# Nanobody variants against a bacterial addiction module toxin

Target, a bacterial addiction module toxin: MWEVLESRLCKRQLKRAPKEVVKQYEAWKEVVQASGPRALRLIPGYRDHALKGEWKGARSSYLTKKWRVLYVVEGDRFEVLVLEVNPHDY

Starting nanobody (VHH): EVQLVESGGGLVQPGGSLRLSCAASGRTSSINAMAWYRQAPGKGRELVAGIRNPRNIKYADSVKGRFTISRDNAKNTLYLQMNSLRPEDTAVYYCAASSLRGYGGIIFIEKLIDFWGQGTLVTVSS

A model of the two together, with the target as the first chain:
Amino acid sequence: MWEVLESRLCKRQLKRAPKEVVKQYEAWKEVVQASGPRALRLIPGYRDHALKGEWKGARSSYLTKKWRVLYVVEGDRFEVLVLEVNPHDY
Amino acid sequence: EVQLVESGGGLVQPGGSLRLSCAASGRTSSINAMAWYRQAPGKGRELVAGIRNPRNIKYADSVKGRFTISRDNAKNTLYLQMNSLRPEDTAVYYCAASSLRGYGGIIFIEKLIDFWGQGTLVTVSS
Repeated sequence: MWEVLESRLCKRQLKRAPKEVVKQYEAWKEVVQASGPRALRLIPGYRDHALKGEWKGARSSYLTKKWRVLYVVEGDRFEVLVLEVNPHDY
Repeated sequence: EVQLVESGGGLVQPGGSLRLSCAASGRTSSINAMAWYRQAPGKGRELVAGIRNPRNIKYADSVKGRFTISRDNAKNTLYLQMNSLRPEDTAVYYCAASSLRGYGGIIFIEKLIDFWGQGTLVTVSS
């Protein structure tokens, strides 16, 4: 069973996010919890991909046209840590 | 919930040495990594060195070979030994701590740092 952990930054960002973004984020978490983070790559709308540069080791999924989830996977522990939920800042 | 207090800053001549300390208090068991950042006047804040444990240390290129970061977990204290100081090392130095689990340099990305000290000024005169 996969666990989704949230950074302090992403918790603050979620409090300020539009309601639609929060709804899409909850659906995203359900996919991860039920099926693991690899399932995100099978859902075309997420456009899930690995990040480069200083963010190397992290991945991104789109929640809406402008909003994204940045996260890391700790596969040995079956954990995903969400780093940010923010608009278009890459 | 975690408090960080820096000490050891001051004036030093080029080529000199200085040792910074950062005392952590509060819920220190939540700290997974610590780091030193610095901010020169008119510039952004930058990572100087970060440490998770003695085998997982990162240095900025500009300080490699001159600065040594270390951590005493029993005392909850972070150190930065600064040798061969240059005028461009002049900055406010900040202690930082992260509770994030993770790999690589991501835990030292500035906006992901959970706890900050108030800073200590280091001036290298020339």

The site on the toxin combined a hydrophobic patch with a charged rim. Loop residues Trp55 and Ala58, helix residue Leu9 and strand residues Val72, Leu81 and Leu83 supplied nonpolar surface. Arg8, Arg12 and Arg77 supplied positive charge, and Glu54, Glu79 and Glu84 negative charge. The starting nanobody met this site through its CDR3 loop. Residues are numbered sequentially along each chain, without an antibody numbering scheme.

All structures and outcomes here came from computed predictions, not from measurements. Each round was built on and compared with the current lead, the best design up to that point, beginning with the starting nanobody.

## Round 1: K111Y

K111Y was far inferior by the score. Lys111 in the binder's CDR3 had rested against target Leu9, Trp55 and Glu84 and formed a salt bridge with Glu84. Tyrosine exchanged that flexible, charged side chain for a neutral ring, and the variant could not be placed reliably on the toxin.

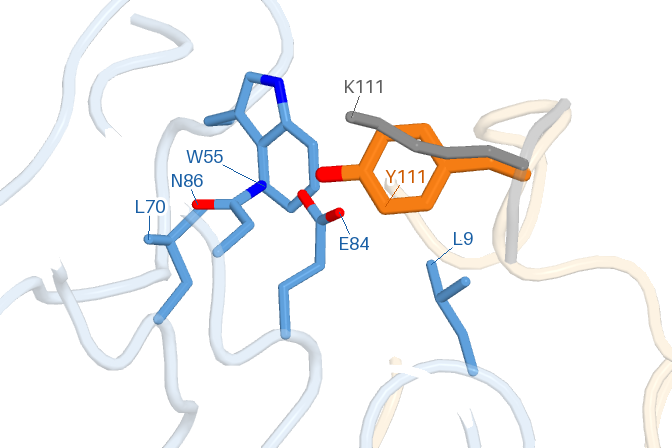
K111Y laid onto the earlier design's pose, with the old side chain gray, the new one orange, and target Leu9, Trp55, Leu70, Glu84 and Asn86 blue. Throughout, dashed lines are the polar contacts of just the one model drawn; a bond that most other predictions lack is treated as absent in the text.

## Round 2: K111L

The replacement K111L was predicted to diminish binding sharply. Leucine offered hydrocarbon like that of the lysine stem, but no charge to pair with target Glu84. No dependable binding arrangement emerged, suggesting that nonpolar surface alone was insufficient here.

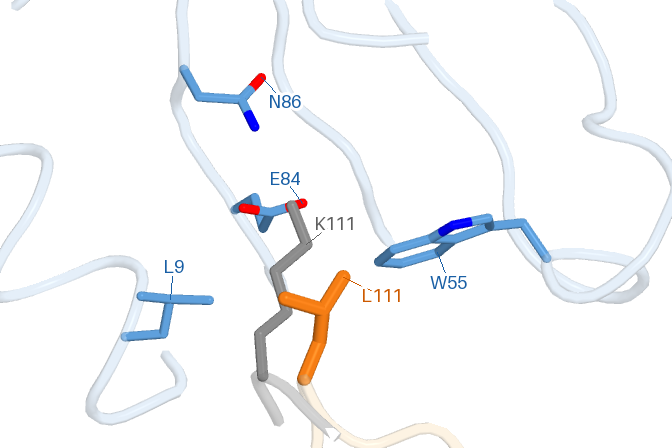
K111L laid onto the earlier design's pose, with target Leu9, Trp55, Glu84 and Asn86.

## Round 3: I109L

I109L was expected to hurt. Binder Ile109, also in CDR3, had packed against Glu54 and Trp55 in the target loop, whereas the leucine variant's position on the toxin was uncertain. The two side chains are equal in size but branch at different carbons, so the fit may have depended on shape.

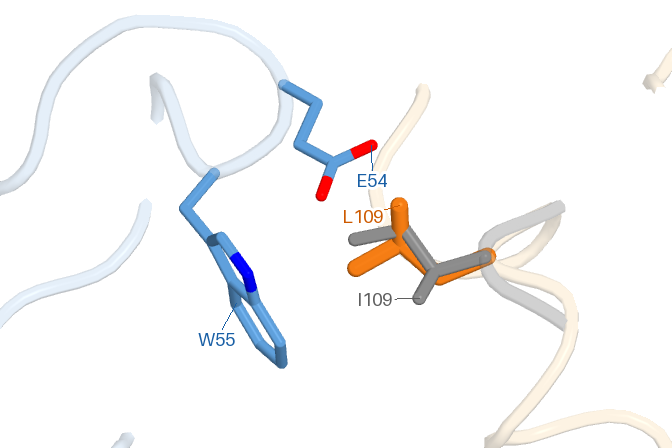
I109L beside target Glu54 and Trp55.

## Round 4: I109M

By the score, I109M was inferior to the current lead. Methionine is hydrophobic but unbranched and flexible, and this variant also lacked a trustworthy modelled complex. Isoleucine's branch next to the backbone, missing from both replacements, may have steadied CDR3 against target Glu54 and Trp55. Ile109 stayed.

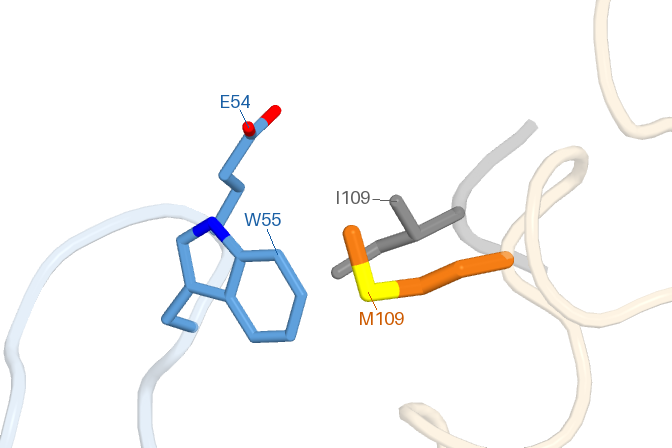
I109M with target Glu54 and Trp55.

## Round 5: K111N

K111N was expected to hurt badly. Asparagine is polar but short and neutral, and the variant had no convincing placement. With aromatic, aliphatic and polar replacements all faring poorly, the likely requirement was what lysine combined: a long stem along target Leu9 and Trp55 and a positive tip for Glu84. Lys111 was retained.

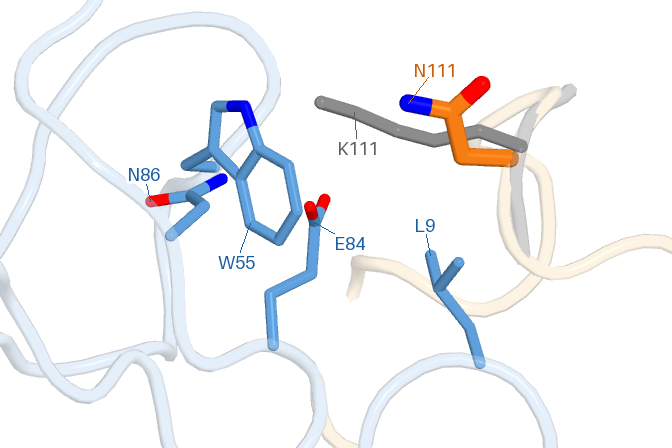
K111N among target Leu9, Trp55, Glu84 and Asn86.

## Round 6: D114E

D114E was about level with the current lead by the score. Asp114, near the end of the binder's CDR3, had lain against target Arg8, and glutamate did the same with the same charge. The extra methylene appeared to be tolerated in this background, and the starting design remained the current lead.

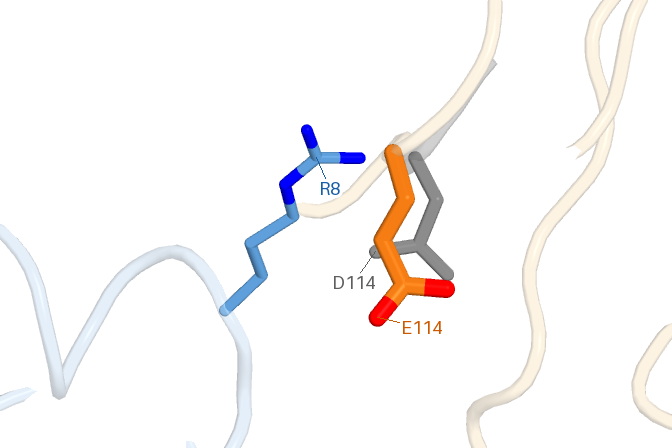
D114E next to target Arg8.

## Round 7: S99D

S99D was predicted to boost binding. Ser99, early in the binder's CDR3, had made no consistent contact with the toxin, while Asp99 formed a salt bridge with target Arg8. Elsewhere, binder Ile106 gained contact with target Leu83, and binder Ile109 lost contact with target Glu54. The new charge pair was the likeliest source of the gain, and this variant became the current lead.

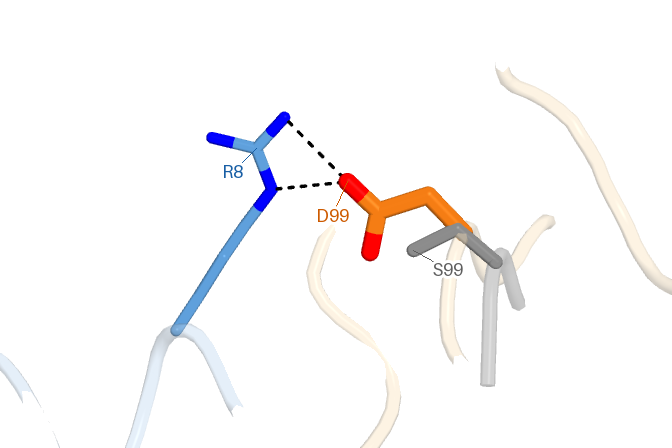
S99D next to target Arg8.

## Round 8: R101D

R101D was far inferior by the score and was set aside. Arg101 in the binder's CDR3 had touched target Leu5 and formed a salt bridge with Glu79, although it also sat near the positive Arg77. With aspartate, the complex could not be modelled with confidence. Reversing the charge may have turned attraction to target Glu79 into repulsion.

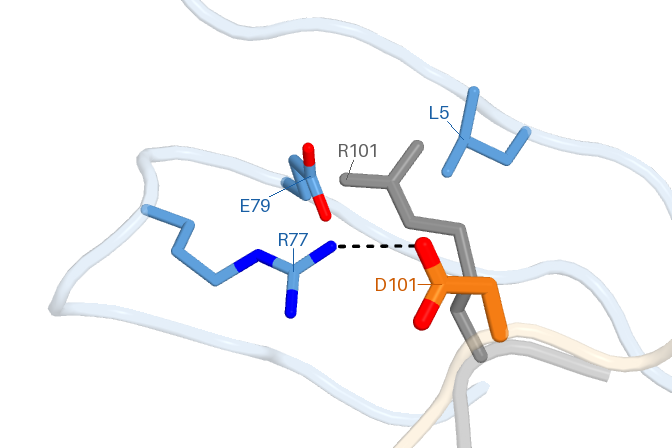
R101D with target Leu5, Arg77 and Glu79.

## Round 9: L112Y

The replacement L112Y was predicted to diminish binding. Leu112 in the binder's CDR3 had packed against target Trp55 and Leu83. Tyrosine kept Leu83, reached Leu9 and Glu84, and hydrogen-bonded to Glu84, but it left Trp55. The salt bridge from binder Asp99 to target Arg8 also disappeared. Those losses apparently outweighed what the larger ring gained, and Leu112 was kept.

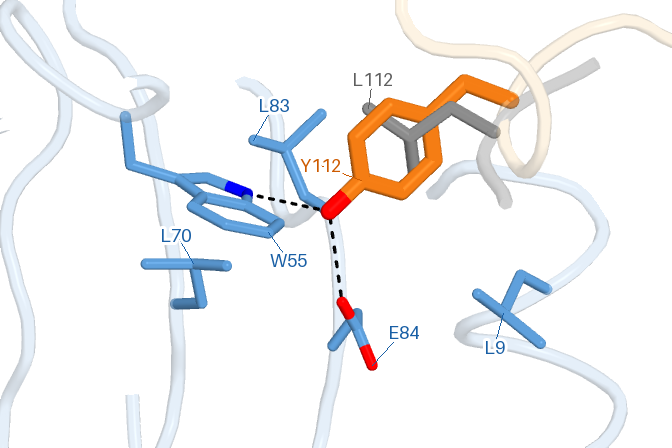
L112Y among target Leu9, Trp55, Leu70, Leu83 and Glu84.

## Round 10: G105D

G105D was far superior by the score. Neither glycine nor aspartate at this mid-CDR3 position made a lasting contact with the toxin. Binder Ile109 regained target Glu54, and binder Ile106 lost target Leu83, but these shifts did not explain so large a gain. Replacing glycine may have restricted the loop to a favorable shape, though that was conjecture. The current lead now carried S99D+G105D.

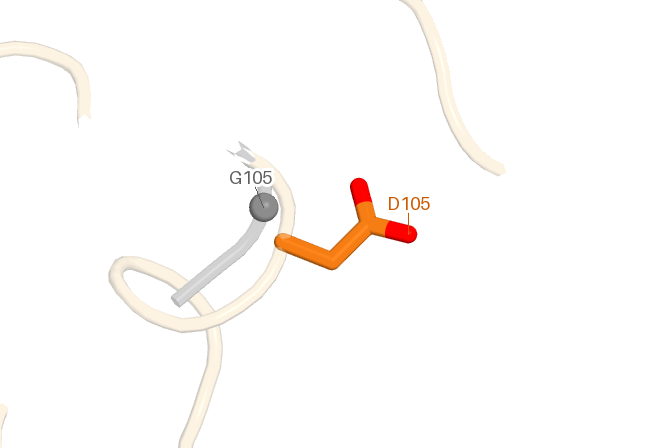
G105D, with no target residue close enough to be drawn.

## Round 11: Y103L

Y103L was expected to help. Tyr103 in the binder's CDR3 had lain on target Val72 and Leu81, while leucine kept Val72 and met Leu83 in place of Leu81. A compact aliphatic side chain probably suited these nonpolar strand residues better than a broad ring with a hydroxyl group. The current lead became S99D+Y103L+G105D.

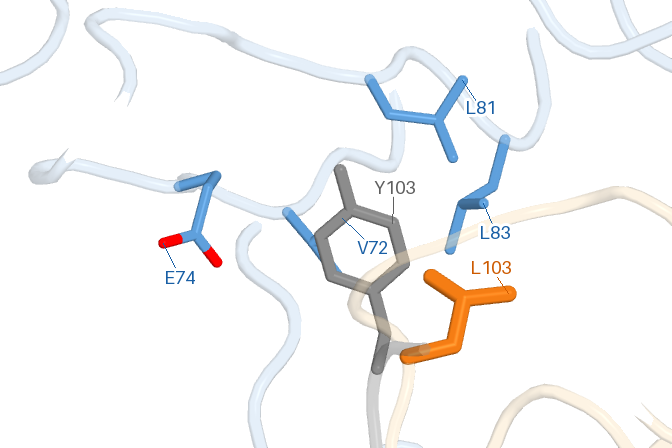
Y103L with target Val72, Glu74, Leu81 and Leu83.

## Round 12: D114W

D114W was predicted to diminish binding greatly. In the current lead, binder Asp114 now formed a salt bridge with target Arg8 as well as resting against it. Tryptophan spread across target Arg8, Leu9 and Arg12 but gave up the charge pair. Wider coverage seemed a poor substitute for negative charge beside this basic helix.

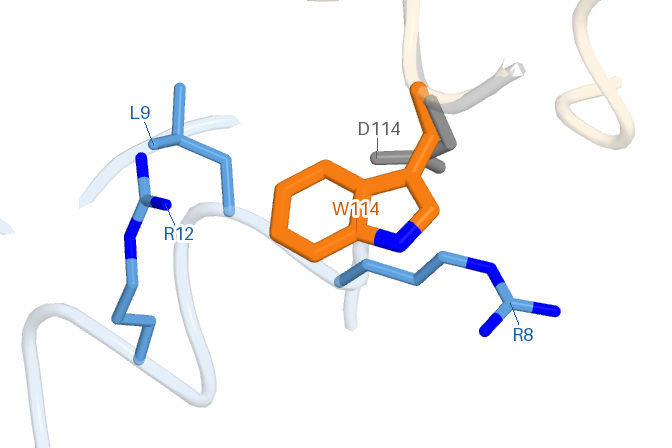
D114W beside target Arg8, Leu9 and Arg12.

## Round 13: D114E

Made on the updated current lead, D114E was inferior by the score. Glutamate still touched target Arg8, but its salt bridge went to target Arg12 instead. The same replacement had been neutral in round 6, when Asp114 had no bridge with Arg8 to lose. The shorter acid therefore seemed to matter once that pairing had formed, and Asp114 stayed.

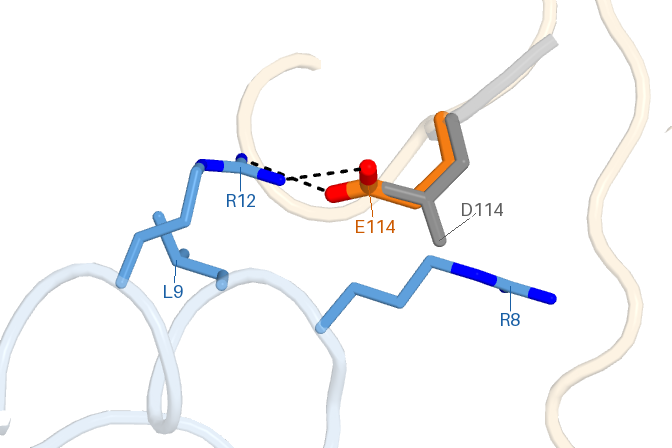
D114E beside target Arg8, Leu9 and Arg12.

## Round 14: I106L

I106L was predicted to leave binding essentially unchanged. Ile106 in the binder's CDR3 had covered Trp55, Gly57 and Ala58 of the target loop. Leucine kept Trp55 and Gly57 but not Ala58, and binder Ile109 lost target Glu54. Those two contacts appeared dispensable here, but with no gain the replacement was not carried forward.

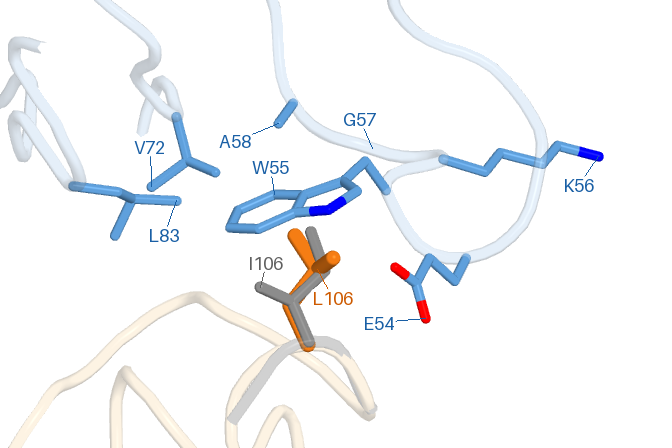
I106L with nearby target residues, including Trp55, Gly57 and Ala58.

## Round 15: R101S

R101S was expected neither to help nor to hurt appreciably. Serine only grazed target Leu81, giving up both the arginine's salt bridge with target Glu79 and its unfavorable closeness to target Arg77. The two effects may have cancelled. This suggested that R101D had suffered from the added negative charge more than from the missing bridge. The current lead kept Arg101.

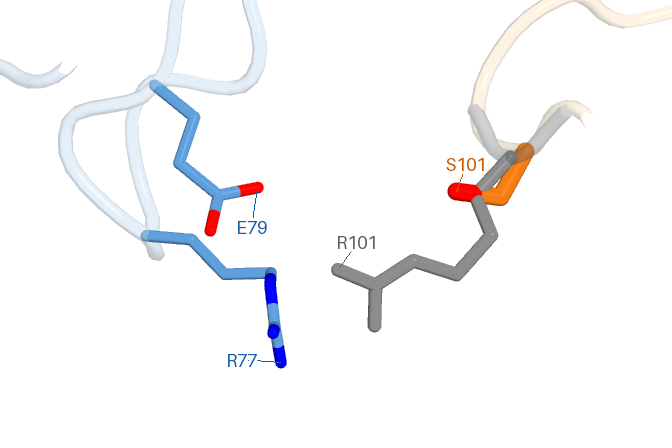
R101S with target Arg77 and Glu79.

## Round 16: I106V

By the score, I106V was inferior, and it was not adopted. Valine, one carbon smaller than isoleucine, held on to target Trp55 but lost both Gly57 and Ala58. Since leucine had been tolerated and had still reached Gly57, size and reach probably mattered more than branching at this position.

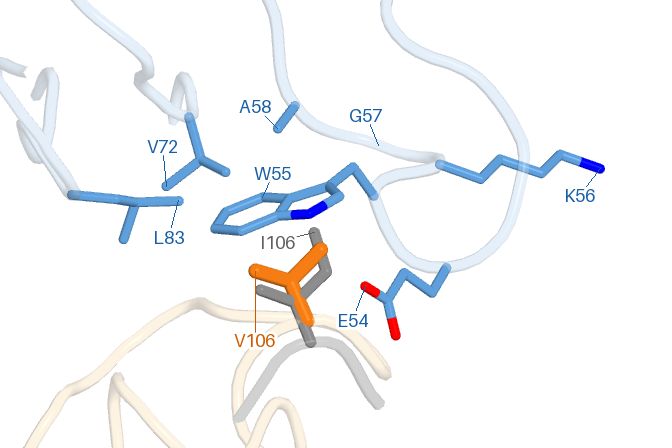
I106V with nearby target residues, including Trp55, Gly57 and Ala58.

## The final design: S99D+Y103L+G105D

The best design overall carried S99D+Y103L+G105D. It was far superior to the start by the score, and its interface was predicted with confidence.

Final sequence: EVQLVESGGGLVQPGGSLRLSCAASGRTSSINAMAWYRQAPGKGRELVAGIRNPRNIKYADSVKGRFTISRDNAKNTLYLQMNSLRPEDTAVYYCAASDLRGLGDIIFIEKLIDFWGQGTLVTVSS

In the model, target Arg8 formed salt bridges with binder Asp99, Asp114 and framework residue Glu1, while binder Phe115 lay against it. Binder Ile106, Ile109, Lys111 and Leu112 gathered around target Trp55. Binder Leu100 rested on target Ser7 and Leu81, and binder Leu103 on target Val72 and Leu83.

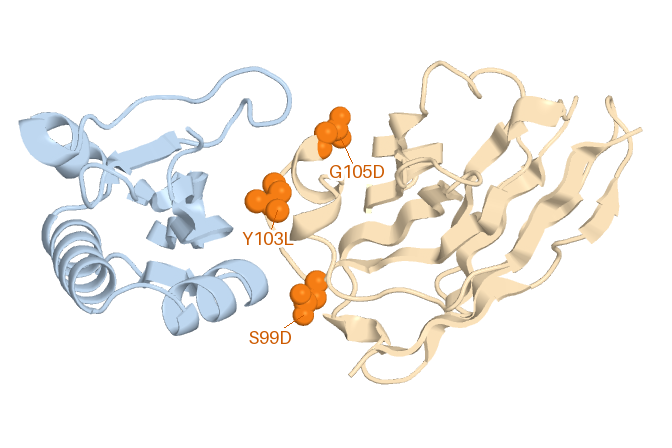
The final complex, with the target pale blue, the binder pale orange and the side chains changed by S99D+Y103L+G105D as orange spheres.

## What this target wants from a binder

The predictions favored a CDR3 that covered the toxin's hydrophobic patch with aliphatic side chains and matched the charges at its edge. Lysine at binder position 111 served both needs, lying on target Trp55 while pairing with Glu84. Aspartates at binder positions 99 and 114 suited target Arg8.

For packing, the favored binder residues were leucine at 103 and 112, isoleucine at 109, and isoleucine or leucine at 106. Aspartate was strongly preferred to glycine at 105 despite having no steady partner on the target, and position 101 accepted arginine or serine.

The predictions weighed most heavily against a neutral residue at binder position 111, aspartate at 101 and tryptophan at 114. They also disfavored tyrosine at 103 or 112, leucine or methionine at 109, valine at 106, and glutamate at 114 once the aspartate there had paired with target Arg8.